# Minibinder mutants against a Bacteroidota lipoprotein LPP20-like domain-containing protein

Target sequence: MKKLIILILITLPIFSYSQNASVSKKSWVNNPPTSKDKLYAVGIGTSASADIAERKAHLNASAKLAELVEPAVESVTSRIDSIVRGNKVLIEKNQVIRKTVIANLNNVQTIDVDKIESNGTYTAYVLVSMPKREITQNVVEQINKDKELYRAVSKSKEYKKMLKETK

Starting binder sequence: MSLRKEVKIQLIKEAWKESPDKSPEVVRRADEAVEKYVGSLSQEQLDALLDAAAEGPTAFLEAVEKMR

Backbone model:
Amino acid sequence: MKKLIILILITLPIFSYSQNASVSKKSWVNNPPTSKDKLYAVGIGTSASADIAERKAHLNASAKLAELVEPAVESVTSRIDSIVRGNKVLIEKNQVIRKTVIANLNNVQTIDVDKIESNGTYTAYVLVSMPKREITQNVVEQINKDKELYRAVSKSKEYKKMLKETK
Amino acid sequence: MSLRKEVKIQLIKEAWKESPDKSPEVVRRADEAVEKYVGSLSQEQLDALLDAAAEGPTAFLEAVEKMR
């Protein structure tokens, strides 16, 4: 009895792997790239139309990328928290910049696409990216538009590091 | 409102600009529905509407009617 139970447990994972054979052959579908310089996301879409499936996948990928952008913008804007600390107006301005940058990011690049057809249904996979440098560029631009905030941060080491990152 | 929701709403608006379904009246009604109804929806409801918006403004309006 115990030997039969062990054999059944061993075979279940093998069977599960074969059930995934209809998924895309592209390695990035299950293992999206990671990078110090870019954010990546993978989207999926299904439709009877290959073009609509790809549009669904691109929109899905873009939405997932946006979920990564929010903490990335928070990370960049938090770099001046110590400089604005103790000044309620500057803290509020920094938080407004955070929201403004997130709302205005739209440079989503399509890196790769794969489509699979089965029984008249297309499944599309889309890999998208956005350069992290663009986030820092937008934060710097918003700081530069606000005279009071710019005056407070422009001589700091951290602001100068941000400028170097935008090159 | 969540910034993820705001981006999804913008993606919905962009989706039918590229759609071959070009009736100006349908597009106007779809844009109006976005302004009136979409802000209170859950992330799951927005994902369903985004999927429908990829097919076009008519499919989007049908999905909105099913949620109301």

All structures and effects described here are model predictions, and none has been checked by experiment.

## L50D + D51E + E55I

In binder helix 3, Leu50 rested on target Leu59, Asp51 and Glu55 formed salt bridges with target Lys56, and Glu55 also touched target Ile52. The mutant ranked far lower than the starting design and could not be placed reliably. Putting a charge against Leu59 while removing one from beside Lys56 may have contributed.

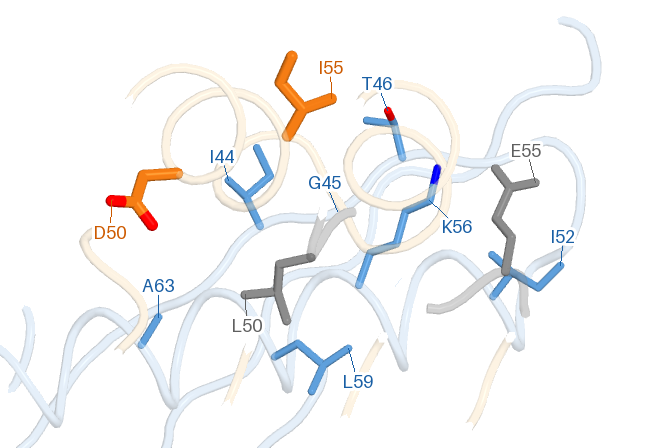
E55I and L50D overlaid on the parent pose near target Ile52, Lys56 and Leu59, with old side chains gray, new ones orange and target residues blue. These views use one predicted model apiece and draw its polar contacts as dashes; the text follows the consensus of the predictions, so the two can differ.

## P24E + L50F + E55A

Binder Leu50 and Glu55 changed again, along with Pro24, which had no stable target contact. This combination ranked lower. Phe50 reached target Leu59 and Ala63, but Ala55 kept only target Ile52, losing the salt bridge. Binder helix 1 gained one contact but lost others, suggesting that the bulkier ring disturbed its seating.

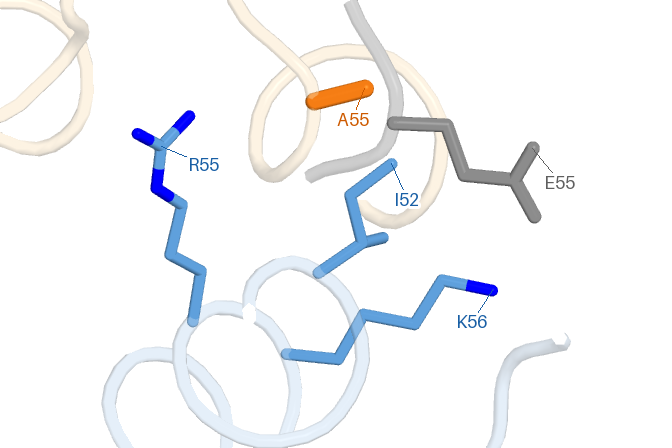
E55A beside target Ile52, Arg55 and Lys56.

## V7L

Val7, in binder helix 1, lay against target Ala66. Leucine was predicted to be damaging. It kept that contact, and new polar interactions appeared elsewhere, so the contacts did not explain the decline.

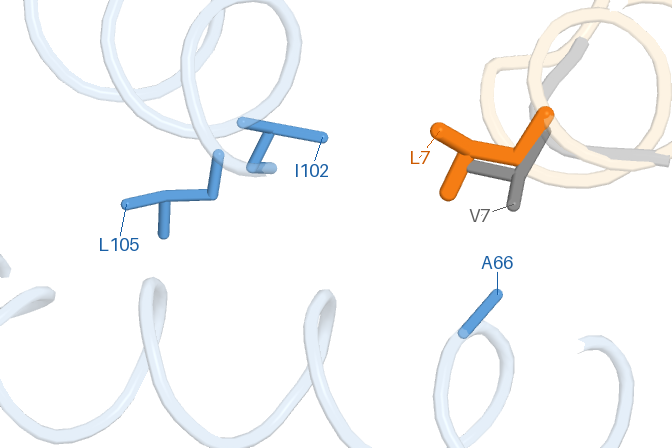
V7L near target Ala66, Ile102 and Leu105.

## Q10R

Gln10, also in binder helix 1, had no lasting hold on the target. Arginine ranked higher, and this mutant became the parent sequence. Arg10 donated hydrogen bonds to the backbone of target Ala103 and Leu105, probably because its longer side chain could reach their carbonyl oxygens.

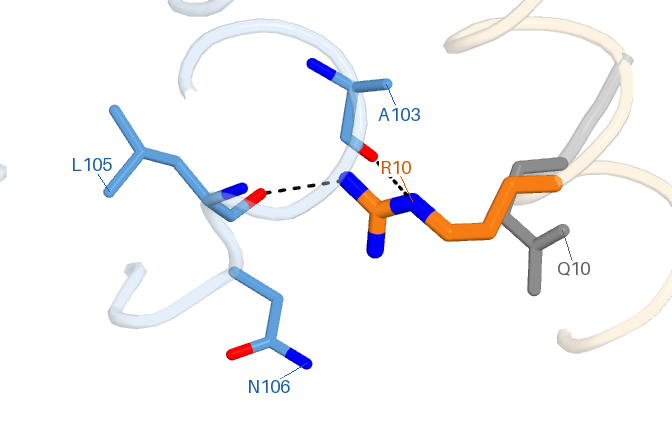
Q10R near target Ala103, Leu105 and Asn106.

## D51F

Binder Asp51 paired with target Lys56. Phenylalanine was expected to reduce affinity. Its ring lay against target Lys56 and Asn60, which apparently did not repay the lost salt bridge in this parent.

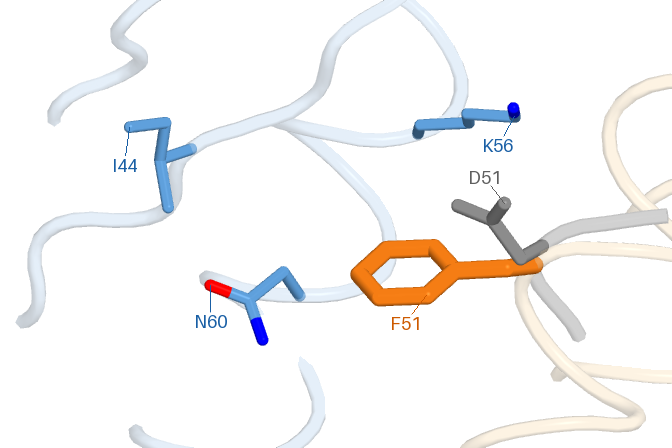
D51F with target Ile44, Lys56 and Asn60.

## E6F + A54I

Binder Glu6 formed a salt bridge with target Lys99. Binder Ala54 nestled against target Arg55 and Lys56, its backbone hydrogen-bonded to Arg55. The pair was predicted to be severely damaging. No dependable pose emerged, possibly because branched isoleucine needed more room than alanine.

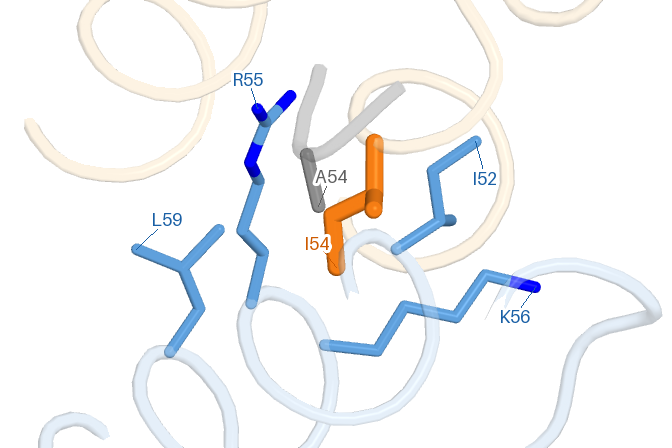
A54I among target Ile52, Arg55, Lys56 and Leu59.

## R10F + P20S

Binder Arg10 held the target backbone at Ala103 and Leu105, while Pro20, in a binder loop, grazed target Arg55. The mutant ranked lower. It adopted a different pose, with Phe10 on target Leu59 and Ser20 making no consistent contact. The ring could not supply arginine's hydrogen bonds, which may have favored the shift.

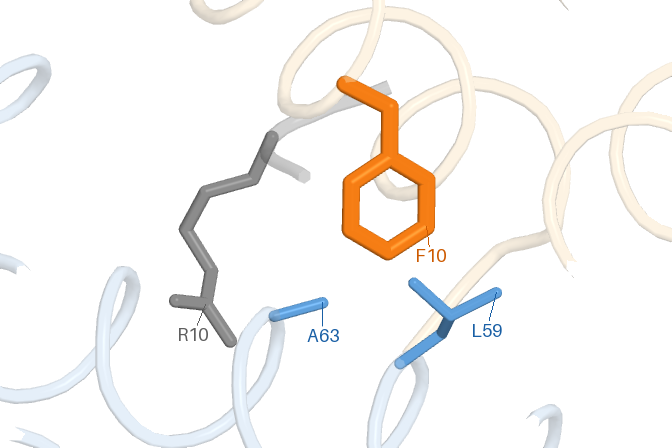
R10F near target Leu59 and Ala63, with the parent binder overlaid on the new pose.

## A54Q

Binder Ala54, tucked against target Arg55 and Lys56, was now changed alone. Glutamine was expected to reduce affinity sharply. The binding mode became uncertain, suggesting too little space for a longer side chain.

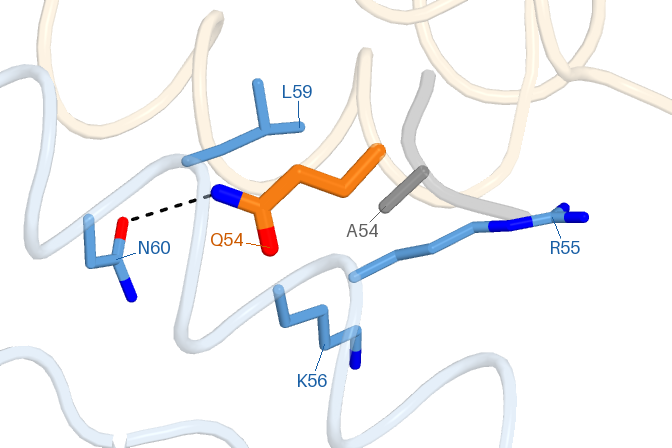
A54Q beside target Arg55, Lys56, Leu59 and Asn60.

## R4S + E6L + K8R

Binder Arg4 and Glu6 formed salt bridges with target Glu67 and Lys99, respectively, and binder Lys8 touched target Ala63. The mutations were predicted to be tolerated, with no clear gain, and were not kept. Ser4 only brushed target Glu67 and Glu70, and Leu6 had no stable partner. Arg8 retained Ala63 and took over the Glu67 salt bridge, perhaps offsetting those losses.

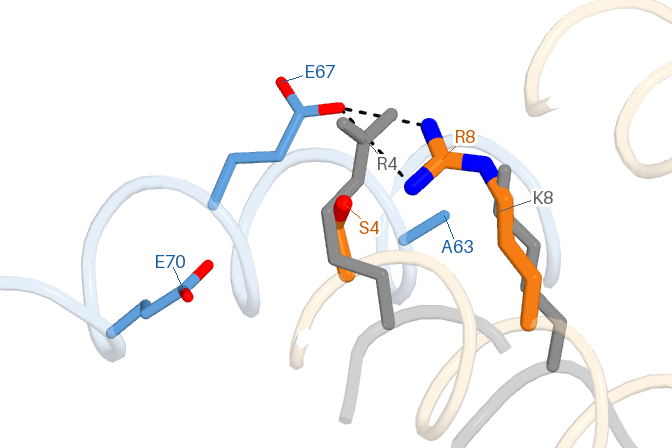
K8R and R4S near target Ala63, Glu67 and Glu70.

## R10E + L50V + A54W

Binder Arg10 bonded to the target backbone, Leu50 covered target Leu59, and Ala54 adjoined target Arg55 and Lys56. This mutant ranked far below the parent sequence and lacked a credible pose. Tryptophan probably overfilled position 54, although the charge reversal and the shorter valine could also have mattered.

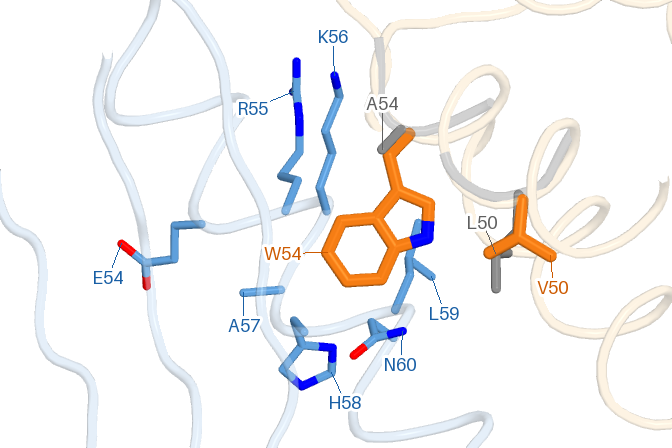
A54W and L50V overlaid on the parent pose near target Arg55, Lys56 and Leu59.

## V7L on the Q10R parent

Binder Val7 now touched target Ile102 as well as Ala66. Leucine again ranked lower. It kept only Ala66, and binder Leu50 lost target Leu59. Both V7L results suggested that the more compact valine fitted this surface better.

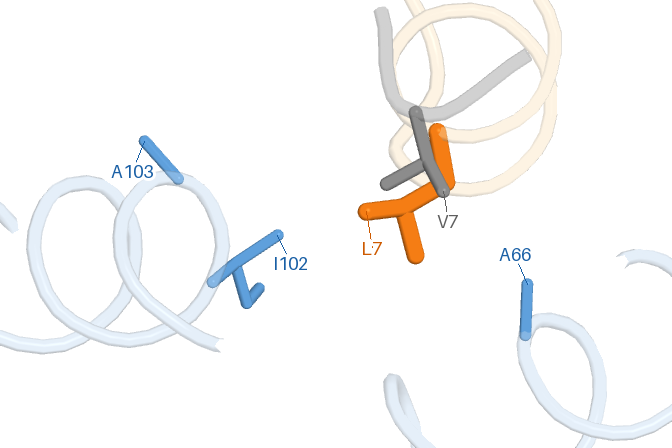
V7L with target Ala66, Ile102 and Ala103.

## A54K

Lysine replaced binder Ala54 next to target Arg55 and Lys56. It was predicted to be highly damaging and left the pose unresolved. Charge repulsion was plausible, but neutral glutamine had fared similarly, making size the likelier common cause.

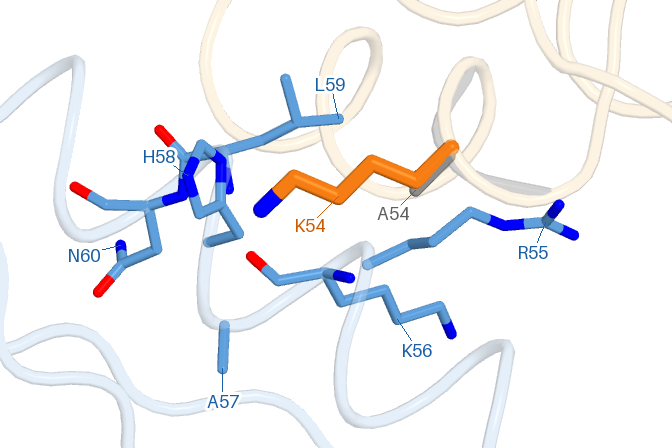
A54K overlaid on the parent pose near target Arg55, Lys56 and Leu59.

## R4Y + D51E

Binder Arg4 and Asp51 made salt bridges with target Glu67 and Lys56, respectively. Together the mutations were expected to reduce affinity. Tyr4 and Glu51 still touched those partners, but both salt bridges disappeared, the likely cost. Glutamate preserved aspartate's charge but apparently not its geometry.

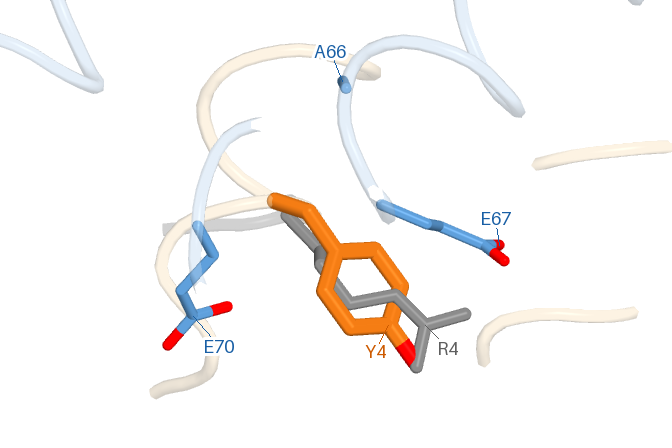
R4Y near target Ala66, Glu67 and Glu70.

## E6L + R10Q

Binder Glu6 paired with target Lys99, and Arg10 bonded to the backbone of target Ala103 and Leu105. The mutant ranked about level with the parent sequence, which was retained. In a different pose, Leu6 met target Asn60 and Gln10 skimmed target Leu59. That arrangement may have compensated for the lost polar contacts.

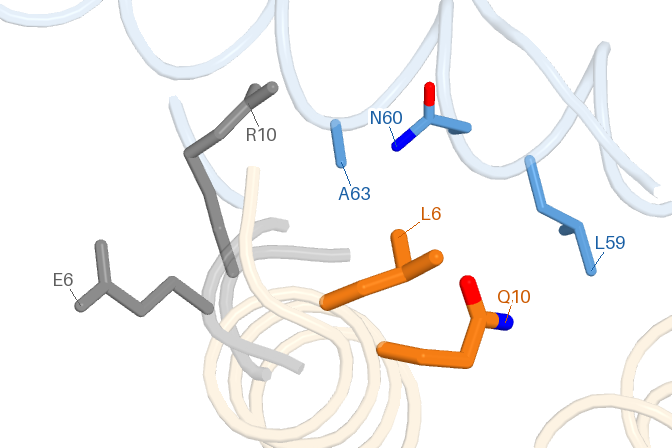
E6L and R10Q near target Leu59, Asn60 and Ala63, with the parent binder overlaid on the new pose.

## L50V + D51P

Binder Leu50 sat on target Leu59, and Asp51 paired with target Lys56. A large drop in affinity was predicted. Val50 and Pro51 kept those neighbors but not the salt bridge, and added contacts from binder helix 1 to target Glu67 and Glu70 did not compensate. Proline, lacking a backbone NH, may have distorted helix 3.

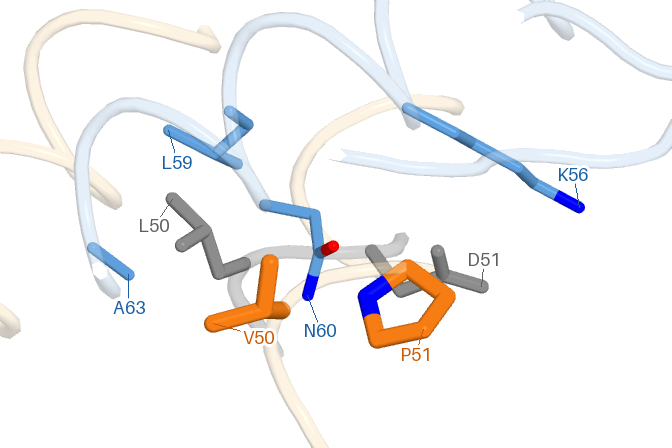
L50V and D51P near target Lys56, Leu59, Asn60 and Ala63.

## L3Y + R4Q + K8R

Binder Leu3 touched target Lys99 and Ile102, Arg4 paired with target Glu67, and Lys8 lay on target Ala63. This mutant ranked far higher and became the parent sequence.

Tyr3 extended its packing to target Glu70. Gln4 hydrogen-bonded to Glu70 and the backbone of target Ala66, while Arg8 supplied the Glu67 salt bridge. Binder Gln43 also gained a hydrogen bond to Glu67, though Arg10 lost its bond to target Leu105. The richer network around the two glutamates probably helped, but no mutation could be credited individually.

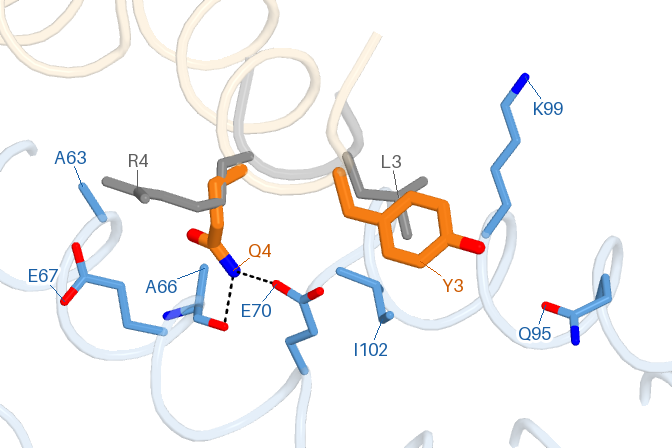
L3Y and R4Q near target Ala66, Glu67, Glu70, Lys99 and Ile102.

## W16Y + D51F

Binder Trp16 had no persistent target contact, and Asp51 by now made only marginal contact with target Lys56. The pair was predicted to be advantageous and was carried forward. Tyr16 likewise made no stable contact, Phe51 covered target Lys56 and Asn60, and the backbone of binder Ala15 gained a hydrogen bond to target Arg55.

D51F alone had ranked lower when it removed a salt bridge. With that bridge already gone, the ring may have added packing at little cost, although an indirect contribution from W16Y remained possible.

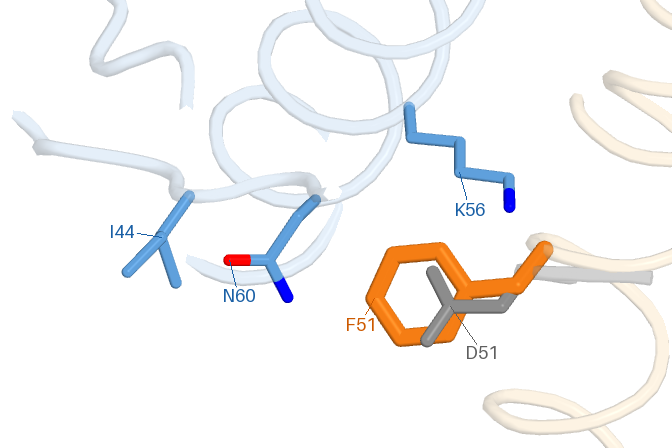
D51F beside target Ile44, Lys56 and Asn60.

## The resulting design

The best design carried L3Y + R4Q + K8R + Q10R + W16Y + D51F. It ranked far higher than the start, and its interface was confidently predicted.

Final binder sequence: MSYQKEVRIRLIKEAYKESPDKSPEVVRRADEAVEKYVGSLSQEQLDALLFAAAEGPTAFLEAVEKMR

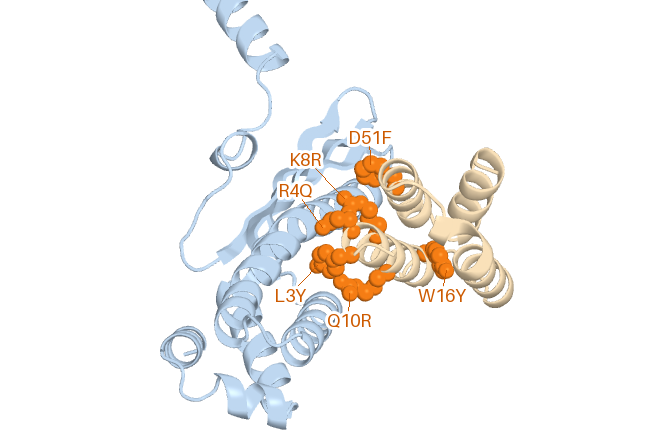
The final complex, with the target pale blue, the binder pale orange and side chains that differ from the start as orange spheres.

## What the predictions favored

The predictions favored a compact hydrophobic center, with binder Val7, Leu11, Ala15 and Leu50 covering target Leu59, Ser62, Ala63 and Ala66. At one end, they favored an aromatic Tyr3 against target Glu70 and Ile102, together with hydrogen-bonding Gln4 and Gln43 and positively charged Arg8 around target Glu67 and Glu70. Arg10 helped when introduced, but was not among the final design's main contacts.

At the other end, the predictions favored a small residue at binder position 54, backbone hydrogen bonds from Ala15 and Ala54 to target Arg55, and an acidic Glu55 facing target Lys56. Binder position 51 depended on context: aspartate was preferred while it held a salt bridge, and phenylalanine appeared suitable once that bridge was gone.

The clearest change to avoid was enlarging binder Ala54, since every such mutant lost its reliable pose. Leucine at position 7 was also disfavored. Replacing Leu50 or Glu55, or putting proline at position 51, occurred only in lower-ranking combinations, so their individual costs remained uncertain.